# Mutations at the interface of a nanobody and a DUF3850 protein

The starting design is a 120-residue nanobody that sits against a DUF3850 domain-containing protein from Gammaproteobacteria, using all three CDR loops and part of its framework. All structures and binding effects described here are computed, not measured.

Target: MKCSHTLKIDGEYFYEILTGNKKAEFRKDDGHGFRRGEVIRLRETIWLNFDPAIGEKQIAKQLIHTRREALILITDVTIVNEIYKELPREPKFVMLSFDLISVIDLNKGIFLP

Starting design: QWQLVESGGGLVQAGGSLRLSCTASGFTLSNYLNGWYRQTAGNEREWVALILRGGATLYADSVKGRFTISRDNAKNTVYLQMNSLKPEDTAVYYCTARVTRGGSRRRNYWGQGTPVTVSS

Modelled complex:
Amino acid sequence: MKCSHTLKIDGEYFYEILTGNKKAEFRKDDGHGFRRGEVIRLRETIWLNFDPAIGEKQIAKQLIHTRREALILITDVTIVNEIYKELPREPKFVMLSFDLISVIDLNKGIFLP
Amino acid sequence: QWQLVESGGGLVQAGGSLRLSCTASGFTLSNYLNGWYRQTAGNEREWVALILRGGATLYADSVKGRFTISRDNAKNTVYLQMNSLKPEDTAVYYCTARVTRGGSRRRNYWGQGTPVTVSS
């Protein structure tokens, strides 16, 4: 399946997509944006952080890919700036409504539905 | 009000095995990223193994194939099975329950640590 875009997504949001609780994604659009019918690849990322407030040195602030990915089909694009006209015309903020097509966990070598 | 308690550490000979446990009270572990970190004297704390929401697991290269992380939701407990232990695995092991987004300390929980010593 051909993907129009590849985006990073935080692991908390990735989980909610897997469970069906999250069906929309808010993004800043810099001009060559998202269209209904496009397939987007979402790469799950997490931060490998210590919280320095507990008195421990950070090992590393590092963003890693978990090797889990989701394919989503954009079903609608809402341009928020057109709804809330008090916002400036730029930058555009969009809400992407989508269906989950598939999930893969590359660490297991098994395609998860 | 909240608590993470590690147990299962101790002294073991190289090649041996240990199973660490981390039990949470005051919150539900499965709502967080769970994991184990370790620290040696004079060094920064390093990640060892993580269990993501939904059950996917990640391992540091130094422990892949030897360590296994798992979670028992009914006991609100995360485990680290450590096999084929080496002297370089000697450290204080800390469990954590954290969010994946950077910067939010309010959602991160840490245990007090359980020491593991691997003798040759």
């Amino acid at each position: 399946m051909k993907c129009s875009h590849t985006l990073k997504i935080d692991g908390e949001y990735f989980y909610e997509i897997l469970t069906g609780n999250k069906k929309a994604e808010f993004r800043k659009d810099d001009g060559h944006g998202f269209r209904r019918g496009e397939v987007i690849r979402l790469r799950e990322t997490i931060w490998l952080n210590f919280d320095p407030a507990i008195g421990e040195k950070q090992i590393a602030k590092q963003l890693i890919h978990t090797r889990r990915e989701a394919l989503i089909l954009i079903t609608d694009v809402t341009i928020v700036n057109e709804i809330y006209k008090e916002l400036p015309r730029e930058p555009k903020f969009v809400m992407l409504s989508f269906d989950l097509i598939s999930v893969i966990d590359l660490n297991k070598g098994i395609f998860l539905p | 009000q909240w608590q993470l308690v590690e147990s299962g550490g101790g002294l073991v000979q190289a090649g041996g095995s240990l199973r660490l446990s981390c039990t949470a009270s005051g919150f539900t572990l499965s709502n967080y990223l769970n994991g184990w970190y370790r620290q040696t004297a004079g060094n920064e704390r390093e990640w060892v193994a993580l269990i993501l929401r939904g059950g996917a697991t990640l391992y540091a290269d130094s422990v892949k194939g030897r360590f296994t992380i798992s979670r028992d939701n009914a006991k609100n407990t995360v485990y680290l099975q450590m096999n084929s232990l080496k002297p370089e695995d000697t450290a204080v092991y800390y469990c954590t329950a954290r969010v994946t987004r950077g910067g939010s300390r309010r959602r991160n929980y840490w245990g007090q640590g359980t020491p593991v010593t691997v003798s040759s």

Numbering is sequential along each chain and follows no antibody scheme. Binder Arg53 forms salt bridges with target Glu12 and Glu16 on a helix, while binder Thr100 and Arg101 engage target Asp10. Binder leucines 33, 52 and 58 cover target Ile46, Thr66 and Arg68, and the framework meets target Phe50. This design is the first baseline, and mutations carry forward only when they improve on the baseline.

## CDR2 and CDR3 around the acidic helix

With valine 99 to arginine, the design is predicted to perform on par with the baseline. A glancing contact with target Glu12 becomes a salt bridge, but binder Arg53 loses its backbone hydrogen bond to target Arg68, possibly offsetting the gain.

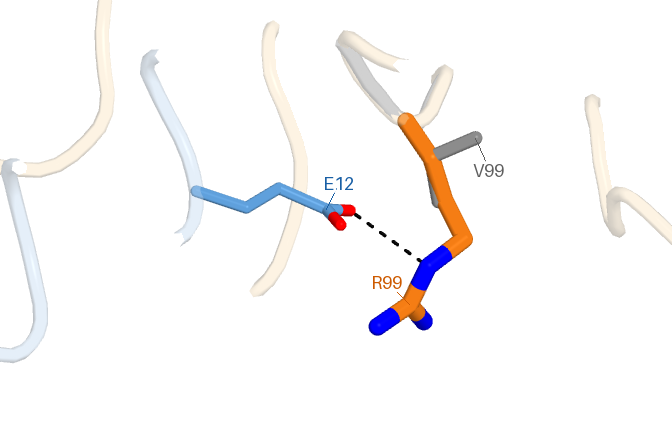
Valine 99 to arginine beside target Glu12, with the old side chain gray, the new one orange and target residues blue. Each close-up shows one of several predicted models, with close polar atoms joined by dashes; the discussion ignores those that don't recur across predictions.

According to the model, arginine 53 to asparagine with leucine 58 to threonine likely diminishes binding. No reliable pose emerges. Asparagine cannot replace the salt bridges to target Glu12 and Glu16, and threonine offers target Thr66 less nonpolar surface, so either could contribute.

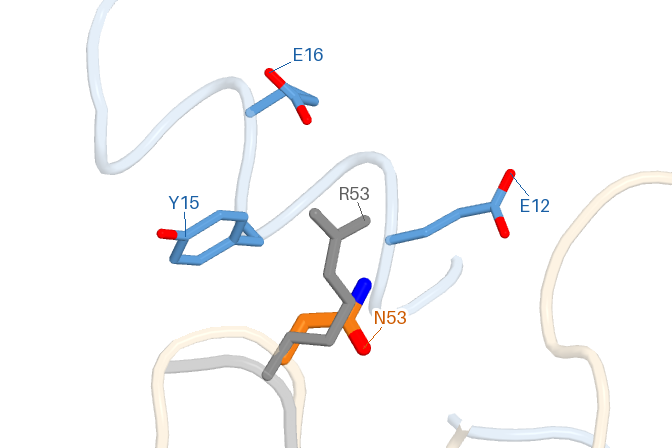
Arginine 53 to asparagine beside target Glu12, Tyr15 and Glu16.

As a result of threonine 100 to serine, glycine 102 to serine and asparagine 108 to aspartate, predicted affinity falls. Of the original residues, only Thr100 is well engaged, bonding to target Asp10 and Glu12 and resting on Ile46. The new pose is too uncertain to reveal a cause.

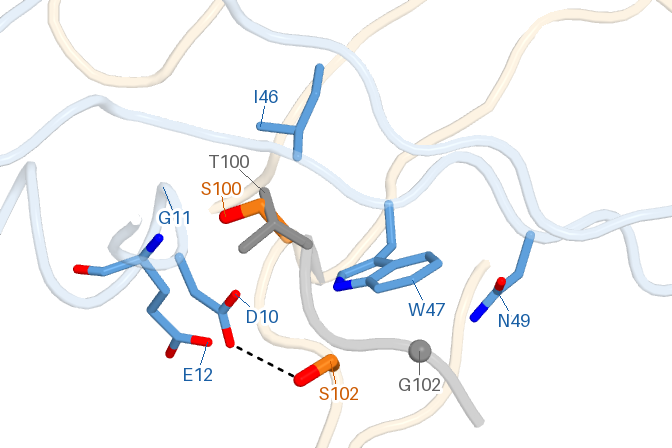
Threonine 100 and glycine 102 to serine, near target Asp10, Glu12 and Ile46.

Following glycine 54 to glutamine, leucine 58 to aspartate and threonine 100 to lysine, the nanobody is expected to bind far less tightly. It cannot be placed reliably. Lysine may be too long for threonine's niche beside target Asp10, and aspartate puts charge where leucine meets target Thr66.

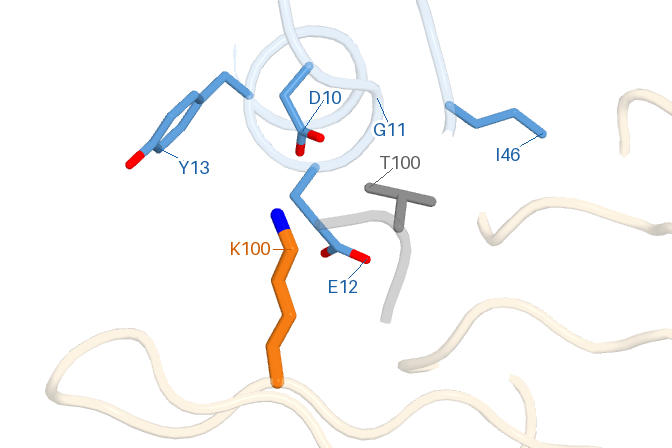
Threonine 100 to lysine, laid onto the earlier pose, near target Asp10, Glu12 and Ile46.

The design combining arginine 53 to methionine, leucine 58 to serine and arginine 98 to phenylalanine performs far worse than the baseline in prediction. Its pose is unresolved, but it removes both the charge facing the target helix and the side chain that bonds to the backbone of target Trp47.

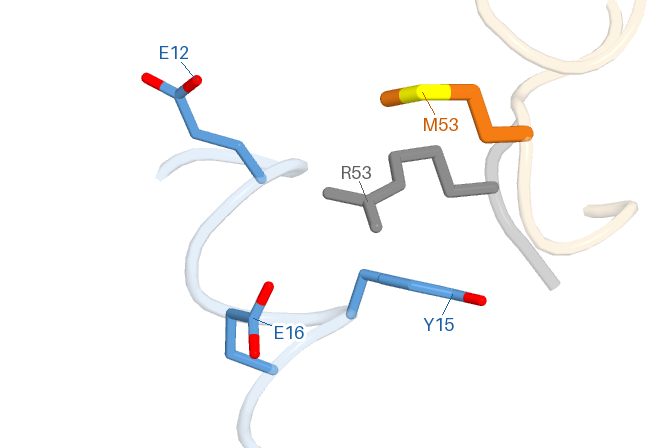
Arginine 53 to methionine beside target Glu12, Tyr15 and Glu16.

The model suggests that arginine 101 to histidine with glycine 102 to glutamate likely leaves binding unchanged. The salt bridge to target Asp10 becomes simple packing, while the previously unengaged position 102 reaches target Phe50. That salt bridge thus appears replaceable.

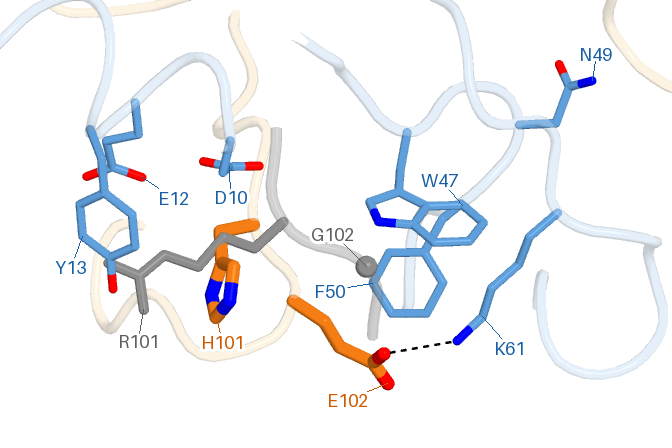
Arginine 101 to histidine and glycine 102 to glutamate, near target Asp10, Tyr13 and Phe50.

With threonine 100 to valine, computed affinity is neither gained nor lost. Valine lacks the hydroxyl that bonds to target Asp10 and the Glu12 backbone, and instead rests against Glu12. Compact size may matter more here than those bonds.

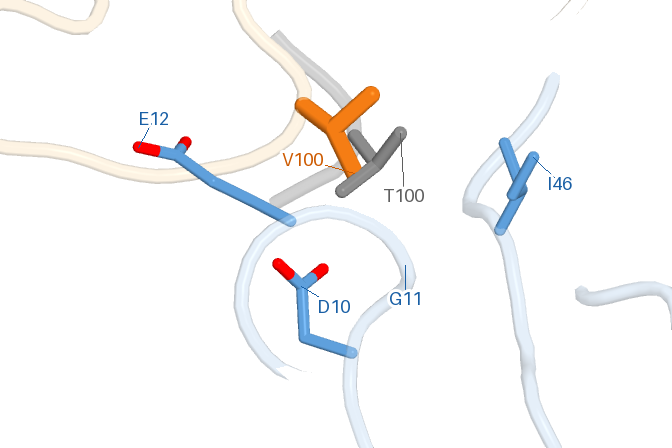
Threonine 100 to valine among target Asp10, Gly11, Glu12 and Ile46.

After arginine 53 to isoleucine, threonine 100 to isoleucine and arginine 105 to asparagine, much weaker binding is expected. No dependable pose is found. Arg105 has no stable partner in the baseline, so lost polar contacts with target Asp10, Glu12 and Glu16 are the likelier explanation.

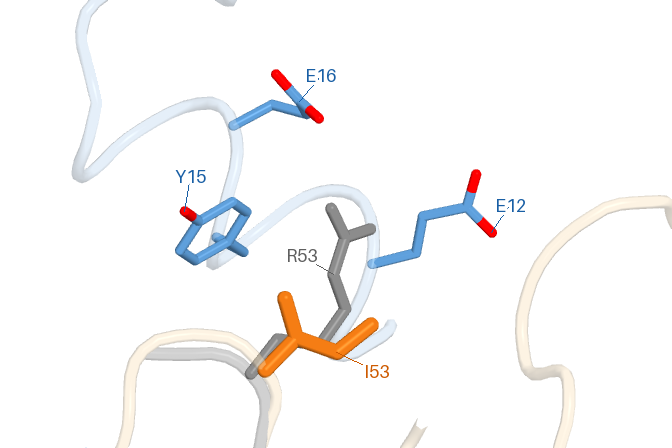
Arginine 53 to isoleucine beside target Glu12, Tyr15 and Glu16.

A design with threonine 100 to serine, arginine 101 to glycine and asparagine 108 to aspartate is predicted to match the baseline. Glycine gives up the salt bridge to target Asp10. In a shifted pose, Ser100 hydrogen-bonds to target Asp10, Glu12 and the Trp47 backbone, perhaps compensating, while Asp108 has no lasting contact.

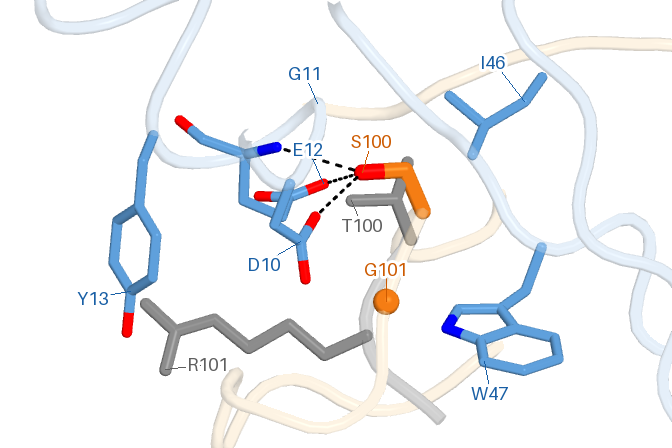
Threonine 100 to serine and arginine 101 to glycine, near target Asp10, Glu12 and Trp47.

## The target strands and adjoining loops

By the model's account, glycine 102 to isoleucine with arginine 105 to glutamate likely has no effect on binding. Neither position holds the target beforehand. Although the pose shifts, Ile102 only grazes target Tyr13 and Glu105 remains free.

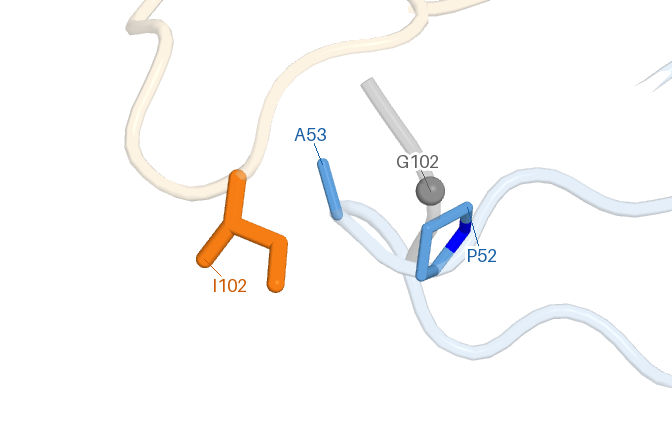
Glycine 102 to isoleucine, with the old binder laid onto the new pose, near target Pro52 and Ala53.

Mutating leucine 52 and arginine 98 to phenylalanine causes a large loss of predicted affinity. The pose is uncertain. A rigid ring may crowd the site where Leu52 meets target Thr66 and Arg68, and Phe98 cannot reproduce arginine's hydrogen bond to the target Trp47 backbone.

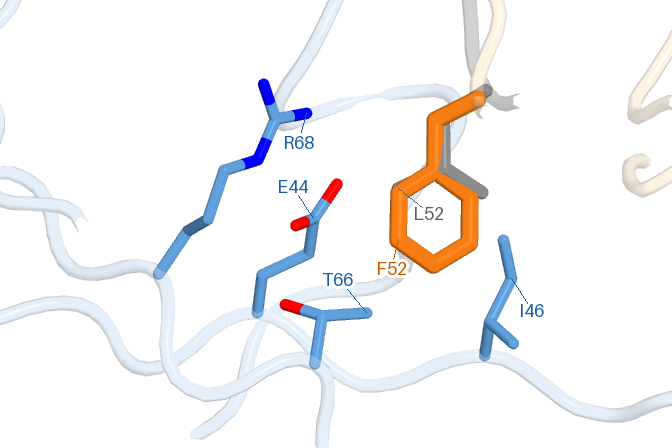
Leucine 52 to phenylalanine among target Glu44, Ile46, Thr66 and Arg68.

Following leucine 58 to serine and valine 99 to tyrosine, the nanobody is expected to bind as tightly as the baseline. Serine keeps little of leucine's contact with target Thr66, and tyrosine finds no stable partner. New framework hydrogen bonds to the target backbone at Leu48, Gln58 and Ala60 may compensate.

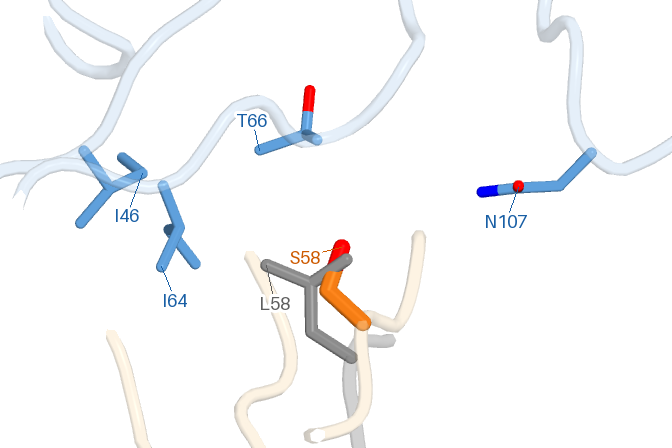
Leucine 58 to serine near target Ile46, Ile64 and Thr66.

With arginine 98 to glutamine, the design is predicted to outperform the baseline, and replaces it. The pose shifts, and a hydrogen bond to the target Trp47 backbone gives way to bonds with both the backbone and side chain of target Asn49. Binder Tyr37 also bonds to Asn49, and binder Leu33 reaches target Leu48. The shorter, neutral amide, which can both donate and accept hydrogen bonds, seems to suit this strand.

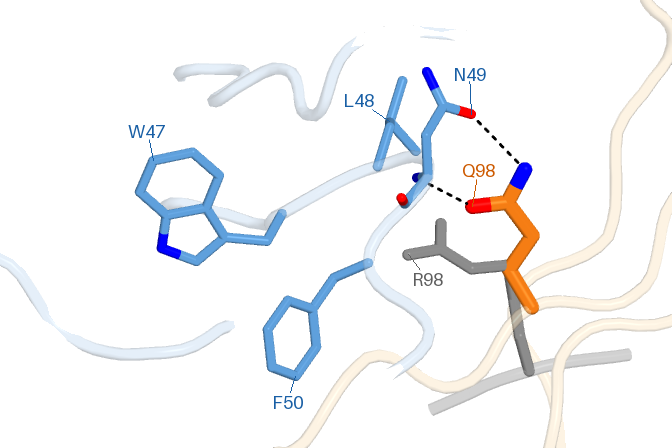
Arginine 98 to glutamine beside target Trp47, Leu48, Asn49 and Phe50.

The model indicates that glutamine 98 to leucine, arginine 101 to tryptophan and asparagine 108 to arginine together likely weaken binding greatly. In an altered pose, position 98 loses both bonds to target Asn49, and position 101 leaves target Glu12 and Tyr13. Position 108 trades bonds with target Phe50 and Asp51 for one to the Leu48 backbone.

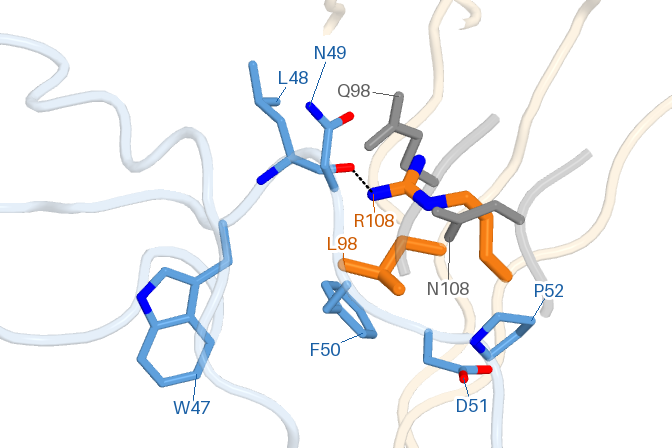
Asparagine 108 to arginine and glutamine 98 to leucine, along target Trp47 to Pro52.

As a result of leucine 52 to asparagine and valine 99 to isoleucine, computed affinity drops sharply. In the baseline, Leu52 only brushes target Glu44, Ile46, Thr66 and Arg68, and Val99 only brushes target Phe50. With no reliable new pose, these light contacts do not explain the loss.

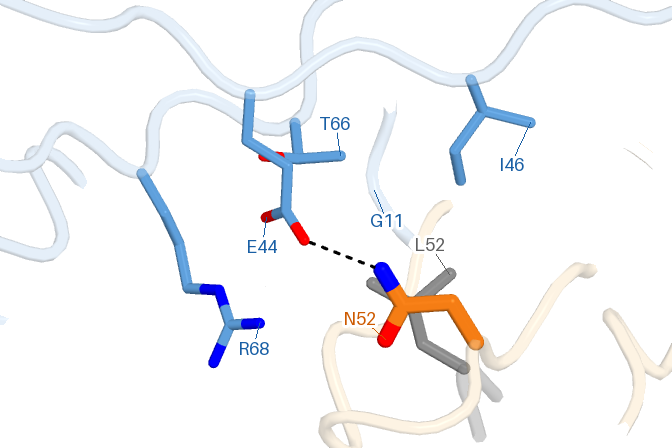
Leucine 52 to asparagine among target Glu44, Ile46, Thr66 and Arg68.

Following leucine 33 to isoleucine and glutamine 98 to tyrosine, tighter binding is expected, and both mutations enter the baseline. As the pose shifts, position 33 keeps target Ile46 but releases Leu48. Tyr98 exchanges glutamine's bonds to target Asn49 for one to the Trp47 backbone and lies against Leu48 and Asn49. Combining packing with a hydrogen bond may help, though neither mutation is tested alone.

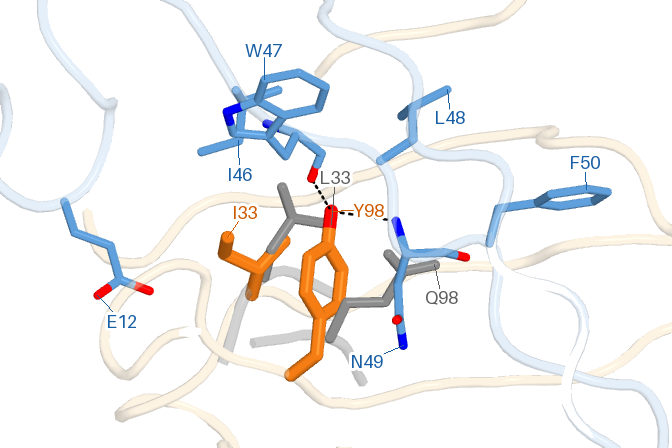
Glutamine 98 to tyrosine and leucine 33 to isoleucine, along target Ile46 to Phe50.

## CDR3 between helix and strand

With threonine 100 to serine, the modelled design performs about as well as the baseline. Serine keeps the hydrogen bond to target Asp10 and swaps those with Glu12 for one to the target Trp47 backbone, plus contact with Ile46. Either small hydroxyl side chain appears to fit.

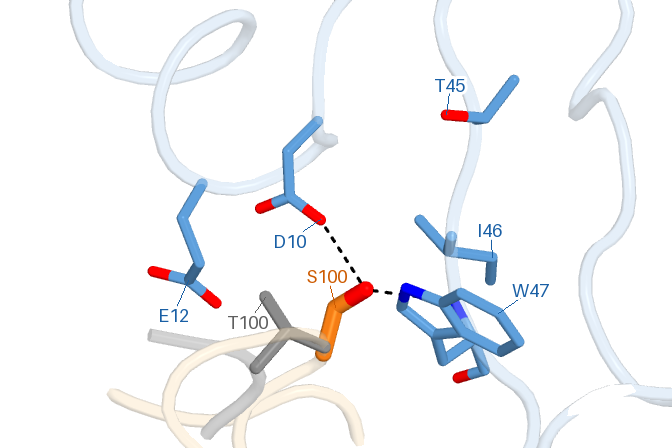
Threonine 100 to serine near target Asp10, Glu12, Ile46 and Trp47.

According to the model, tyrosine 98 to glutamine, valine 99 to arginine and arginine 101 to glycine together likely enhance binding, and this design becomes the baseline. In a shifted pose, Gln98 bonds to the target backbone at Asn49 instead of Trp47, and Arg99 turns packing against target Glu12 into a salt bridge. Gly101 gives up contact with target Glu12 and Tyr13, while its backbone bonds to target Trp47 and Lys61. Glycine may let the loop approach the strand, but the individual contributions are not separated.

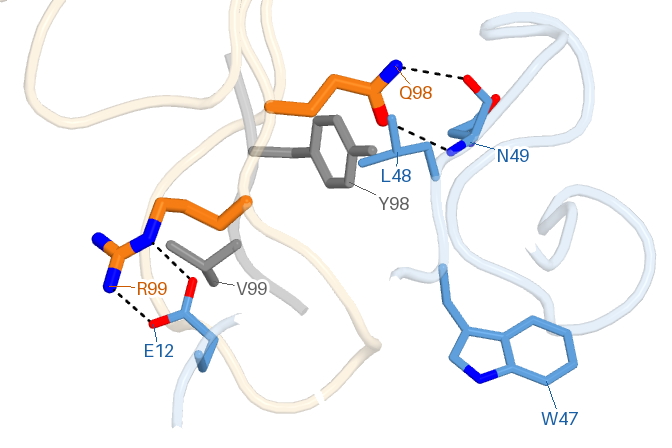
Tyrosine 98 to glutamine and valine 99 to arginine, near target Glu12, Trp47, Leu48 and Asn49.

## The whole interface

This last design is the best overall, with a confidently modelled interface and far better predicted binding than the start. It carries leucine 33 to isoleucine, arginine 98 to glutamine, valine 99 to arginine and arginine 101 to glycine.

Final design: QWQLVESGGGLVQAGGSLRLSCTASGFTLSNYINGWYRQTAGNEREWVALILRGGATLYADSVKGRFTISRDNAKNTVYLQMNSLKPEDTAVYYCTAQRTGGGSRRRNYWGQGTPVTVSS

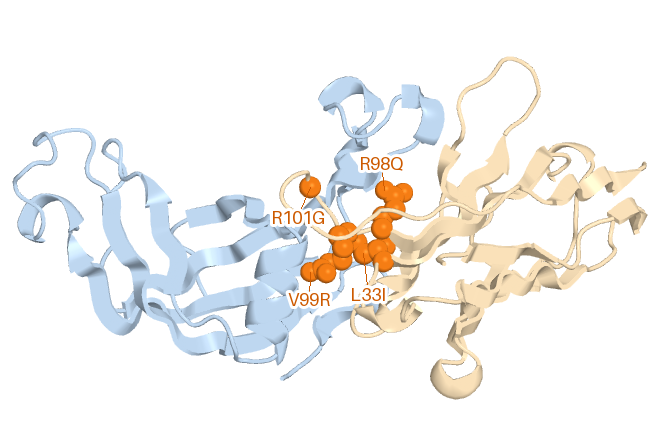
The final complex, with the target pale blue, the binder pale orange and side chains that differ from the start as orange spheres.

The predictions favor a binder that hydrogen-bonds along the target strand from Trp47 to Asn49 while offering positive charge to target Glu12. On the binder, this means glutamine or tyrosine at 98, a compact residue at 100, and arginine at 53. Arg99 and Gly101 are favored in combination with Gln98, although neither improves the earlier designs in which it appears. Nonpolar side chains at binder positions 33 and 52 cover target Ile46, Leu48 and Thr66, while framework Tyr37 and Trp110 meet target Phe50.

The predictions disfavor designs that replace binder Arg53 or Leu52, put leucine or phenylalanine at 98, or put lysine or isoleucine at 100. Each of these cautions rests on combined mutations, so no single substitution can be assigned the loss.